# Nanobody substitutions against a PEP-utilizing enzyme from Protofrankia

Target sequence: MTIPGEWKGSPQPSLVTAADPATDPSGERVISGIGVSSGVVEGVARVVTDPAFADVEPDEILVAPTTDPSWSSIMFISAGLVVDIGGALSHAAVVARELGIPCVVNTRTGTRVVRTGDRVRVDGTAGTVEILSSAHGDAEGSDAEEAEIEGAAATR

Starting nanobody, numbered sequentially like the target: QVKLQESGGGLVQPGGSLRLSCASSVPISSFLAMGWYRQAPGKQRELVAGILLSGDTVYADSVKGRFTISRDDAKNTVFLQMNSLTTEDTAVYYCNARALEEGPLYQYWGQGTQVTVSS

All structures and binding effects described here are computed, not measured.

## L105N and Y106D

What do L105N and Y106D in CDR3 do to the starting nanobody, our initial template?

Result: The predicted effect is strongly negative. Binder L105 only grazed target I101, Y106 had no stable contact, and the new design cannot be docked reliably. Those sparse contacts do not explain the loss.

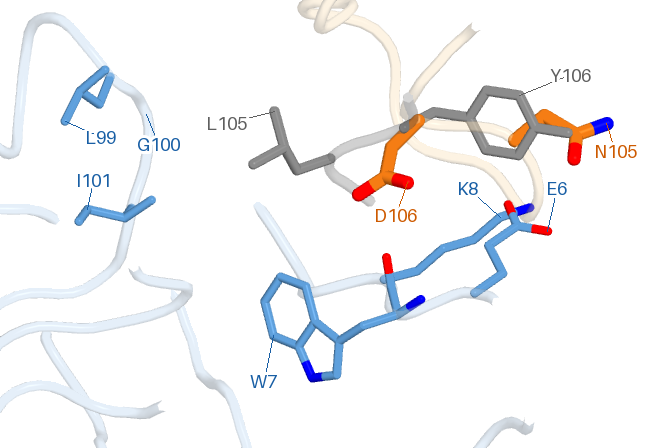
L105N and Y106D laid onto the template's pose near target L99, G100 and I101, with old side chains gray, new ones orange and target residues blue. Only one of the repeated predictions is pictured each time, with dashes for its possible hydrogen bonds; the text goes by what most predictions agree on, which may be fewer bonds.

## Y59W and R98T

How does the template take Y59W in CDR2 with R98T in CDR3?

Result: The predicted effect is large and negative, leaving no dependable pose. Binder Y59 merely brushed target S73, but R98 hydrogen-bonded to the target's F76 backbone. Threonine may be too short to do so, though either substitution could be responsible.

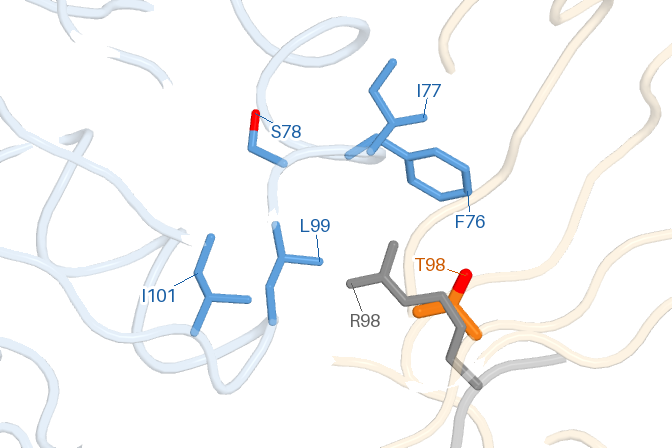
R98T beside target F76, I77 and S78.

## G50N and L100N

What if asparagine enters both CDR2 and CDR3, through G50N and L100N?

Result: A strongly negative effect is predicted, and the binding mode becomes uncertain. Binder G50 lightly touched target F76, while L100 had no regular partner. A side chain at 50 might crowd F76.

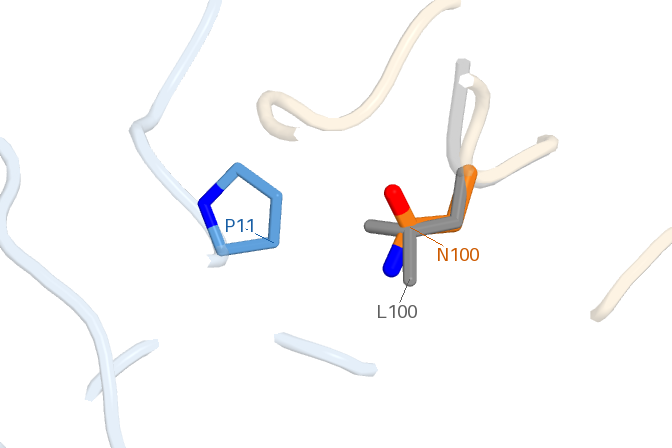
L100N overlaid on the template's pose near target P11.

## S54D and L105Y

What follows from S54D in CDR2 and L105Y in CDR3?

Result: The predicted effect is sharply negative. Binder S54 skimmed target E98 and L105 skimmed target I101; now no pose is trustworthy. Aspartate may repel E98, or tyrosine may fit poorly.

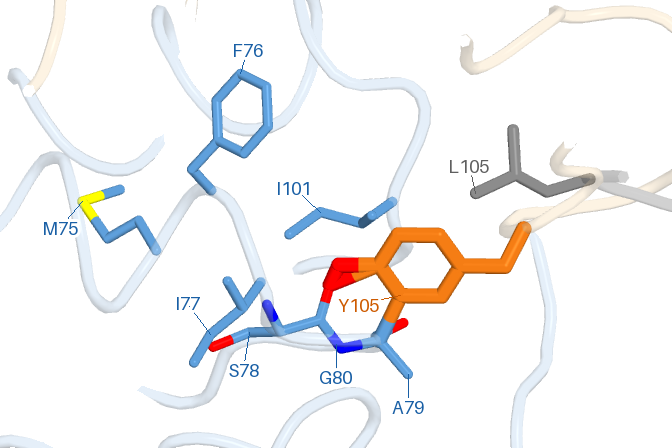
L105Y near target S78, A79 and I101.

## G50F and L100Q

How do G50F and L100Q fare together?

Result: This design has a large negative predicted effect and no settled pose. An aromatic ring at binder position 50 could in principle stack on target F76, but there may be no room. The part played by L100Q is unknown.

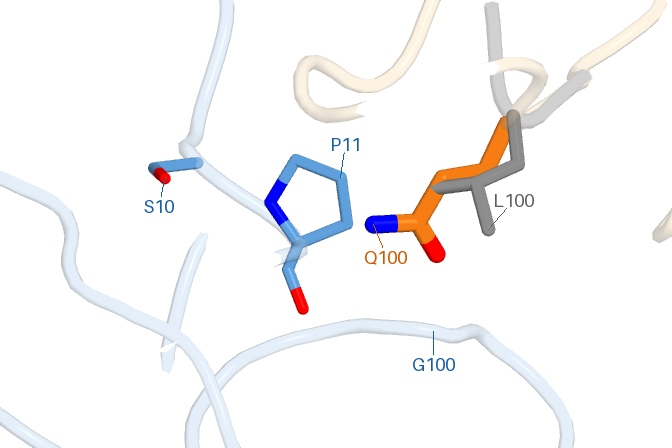
L100Q placed on the template's pose near target S10, P11 and G100.

## R98N and P104N

What comes of R98N and P104N, both in CDR3?

Result: The effect is predicted to be strongly negative, with docking unresolved. Asparagine may fall short of the target F76 backbone that binder R98 reached. Binder P104 made no lasting contact, although removing proline could loosen the loop.

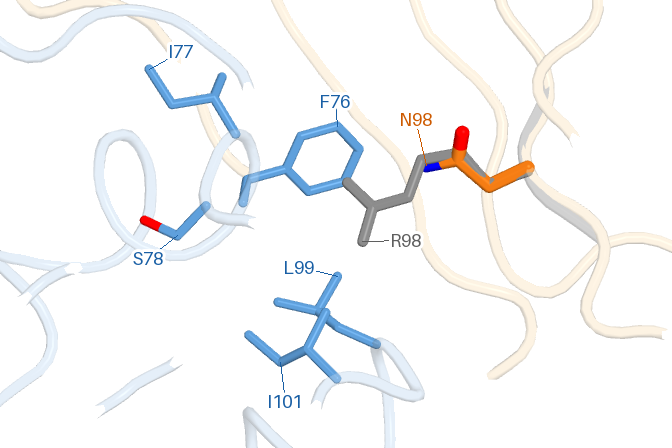
R98N overlaid on the template's pose beside target F76, I77 and S78.

## L32V and Y59F

What do L32V in CDR1 and Y59F in CDR2 change?

Result: The predicted effect is neutral, so the template stays. Binder V32 grazes target E98 and L99 as leucine did, but misses G100, and F59 still brushes target S73. The pose moves, and binder Q44 loses its hydrogen bond to target E57, with little apparent net cost.

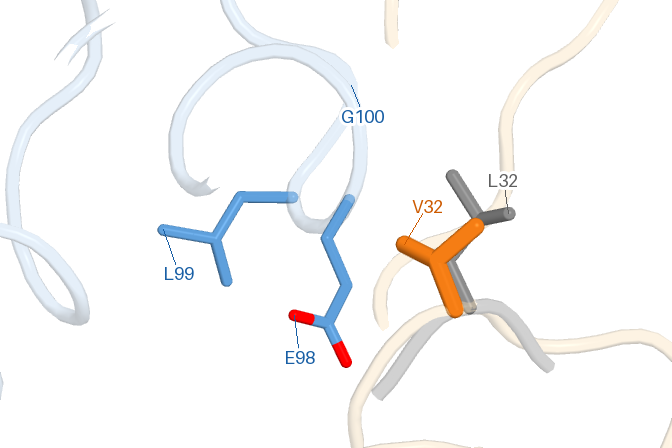
L32V near target E98, L99 and G100.

## G50S and L52V

What happens with G50S and L52V in CDR2?

Result: The prediction is heavily negative, and no convincing pose remains. Binder L52 rested against target F76, E98 and L99, which the shorter valine may fail to span. Even serine might also be too large at 50.

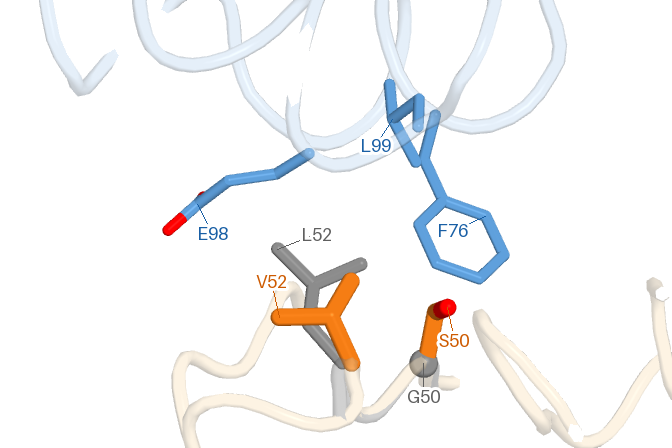
L52V and G50S laid onto the template's pose beside target F76, E98 and L99.

## R98Q

What does R98Q do on its own?

Result: Its predicted effect is strongly negative. The design has no reliable pose, and here a single substitution accounts for it. Glutamine can donate hydrogen bonds, but probably lacks the reach or charge that suits arginine to the target's F76 backbone.

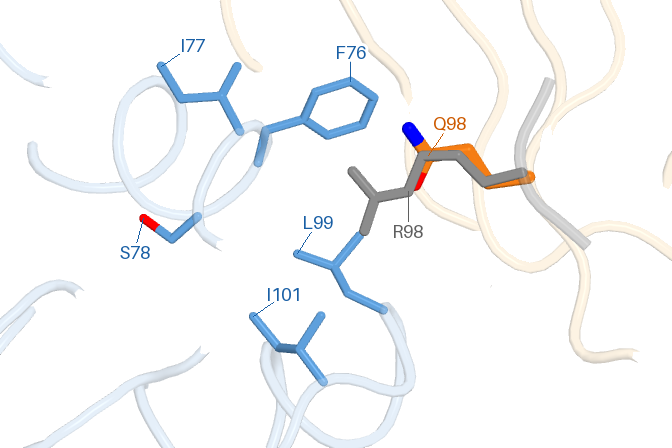
R98Q beside target F76, I77 and S78.

## L52F and Y106V

How does the template respond to L52F in CDR2 and Y106V in CDR3?

Result: The predicted effect is positive, and this design becomes the template. The pose shifts, with binder F52 lying against the same target F76, E98 and L99 as leucine did. Its broader ring may cover this largely nonpolar patch better. Binder V106, like tyrosine, has no stable contact, but an indirect contribution remains possible.

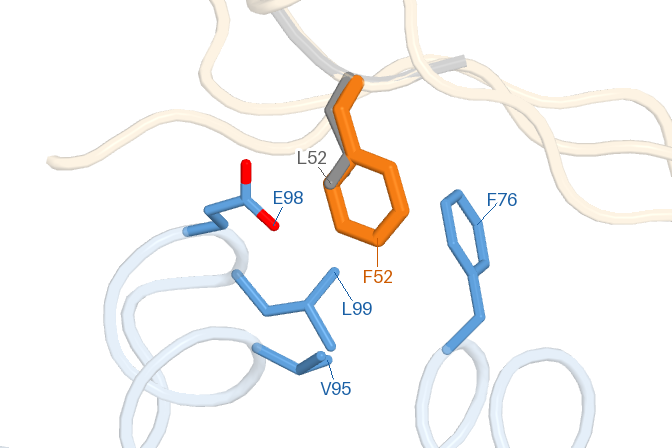
L52F against target F76, E98 and L99.

## F52H and S54M

What about F52H and S54M in CDR2?

Result: A large negative effect is predicted, without a dependable pose. Histidine is smaller and more polar than phenylalanine and may suit target F76 and L99 poorly. Methionine also adds bulk where binder S54 just skimmed target E98.

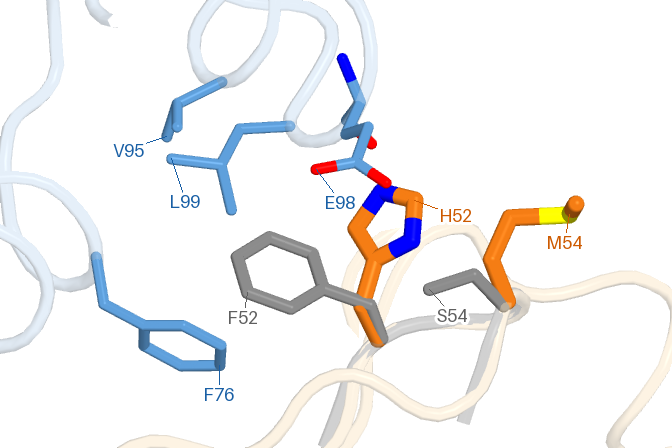
F52H and S54M overlaid on the template's pose near target F76, E98 and L99.

## D56R

What does reversing a CDR2 charge with D56R do?

Result: The predicted effect is neutral, and the substitution is not kept. Binder D56 sat near the like charge of target E98, whereas R56 forms a salt bridge with it. The contacts do not explain the lack of gain, though the cost of shedding water can offset such pairs.

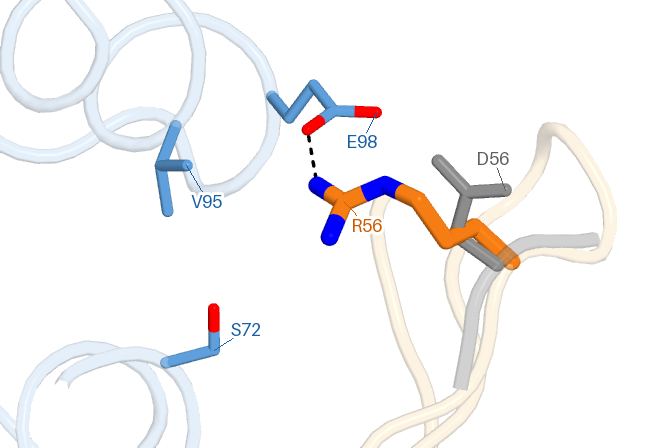
D56R near target S72, V95 and E98.

## L105N

How does L105N fare alone, on the template carrying F52 and V106?

Result: The effect is predicted to be positive, making this the new template. Leucine only grazed target L99, G100 and I101. Asparagine nestles against target A79 and I101, and its backbone hydrogen-bonds to that of target G100. Binder R98 now leans on target L99, and binder P104 on target G39 and P102, although the Q44 bond to target E57 disappears.

Asparagine may let CDR3 settle closer to the target's loops. Its earlier loss with Y106D could reflect that aspartate or the different template.

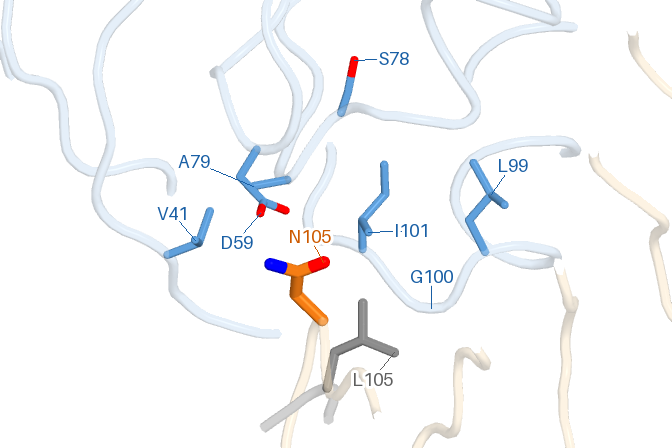
L105N near target A79, G100 and I101.

## F52Y and D56R

What happens when F52Y accompanies D56R in CDR2?

Result: The predicted effect is positive, and both pass into the template. Binder Y52 keeps the packing against target F76, E98 and L99. Binder D56 had no persistent contact in the preceding template, while R56 makes a salt bridge to target E98. D56R alone was neutral in an earlier setting, so the gain could come from tyrosine, the changed setting or the combination.

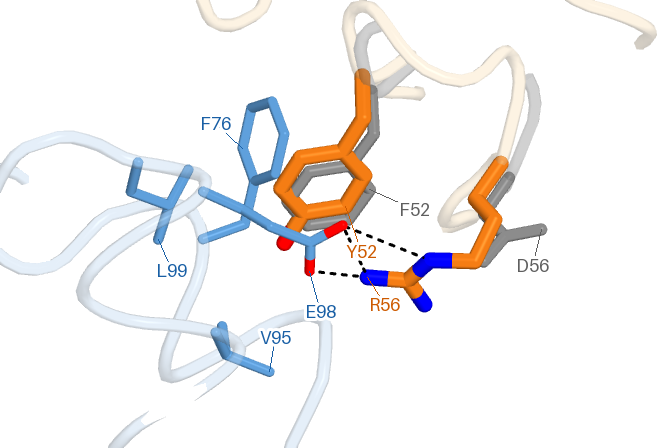
F52Y and D56R beside target F76, E98 and L99.

## Y52H and P104L

What do Y52H in CDR2 and P104L in CDR3 bring?

Result: The predicted effect is strongly negative, and the pose becomes uncertain. Histidine may again cover target F76 and L99 poorly. Leucine replaces the proline that rested on target G39 and P102, so the causes cannot be separated.

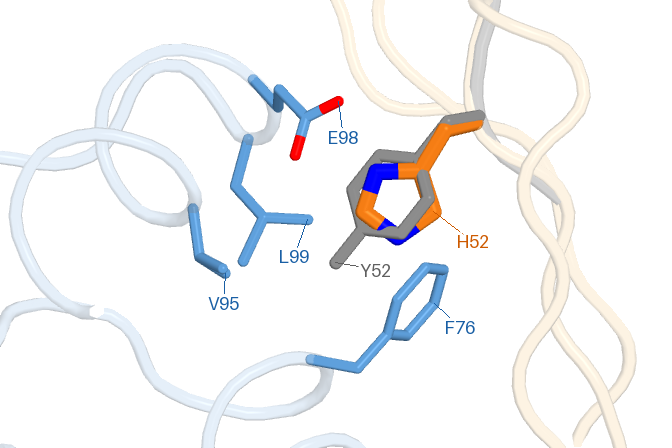
Y52H laid onto the template's pose beside target F76, E98 and L99.

## R98K and P104R

How do R98K and P104R in CDR3 compare with the template?

Result: The predicted effect is neutral, and neither is adopted. Binder K98 keeps the hydrogen bond to the target's F76 backbone and packs against F76 and L99, but lacks arginine's bond to the S78 backbone. Binder R104 gives up proline's contacts, and N105 leaves target A79. A long, positive side chain at 98 seems to preserve the essentials.

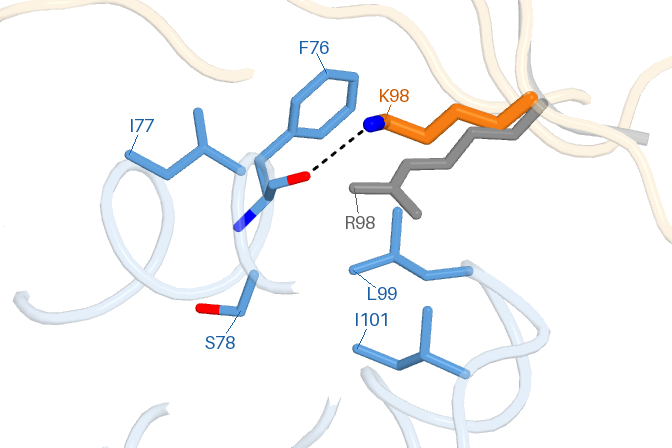
R98K beside target F76, S78 and L99.

## The best design and what the target wants

The best design carries L52Y, D56R, L105N and Y106V. Its pose is confidently modelled, and its predicted effect relative to the start is strongly positive.

Final sequence: QVKLQESGGGLVQPGGSLRLSCASSVPISSFLAMGWYRQAPGKQRELVAGIYLSGRTVYADSVKGRFTISRDDAKNTVFLQMNSLTTEDTAVYYCNARALEEGPNVQYWGQGTQVTVSS

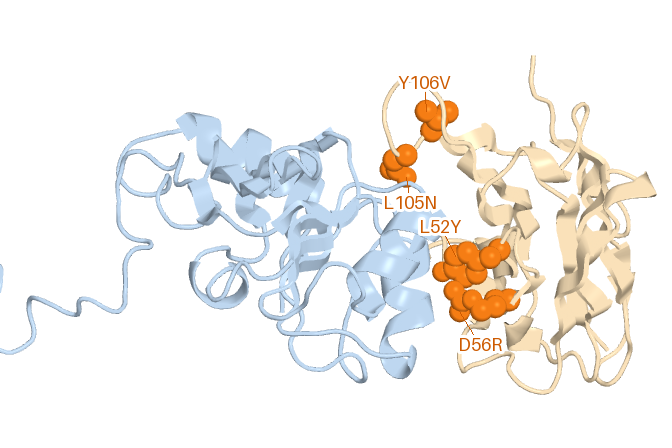
The whole final complex, with the target pale blue, the binder pale orange and side chains that differ from the start as orange spheres.

The predictions favor nonpolar cover for the target's helical F76 and I77. Binder A33, L47, Y52 and V58 surround F76, while framework Y37 and L47 meet I77. Of these, only position 52 was varied, and the improved designs carry phenylalanine or tyrosine there, also contacting target E98 and L99.

In CDR3, they favor a long, positive side chain at 98 to bond with the target's F76 backbone, and asparagine at 105 beside target A79, G100 and I101. Proline at 104 adds packing but appears replaceable. The polar contacts pair binder R56 with target E98, Q107 with target D59, and Q44 once more with target E57, though none is shown to help independently.

The predictions argue most directly against glutamine at binder position 98. Threonine or asparagine there, histidine or valine at 52, and replacing G50 or S54 also look unfavorable, but each was tested only alongside another substitution.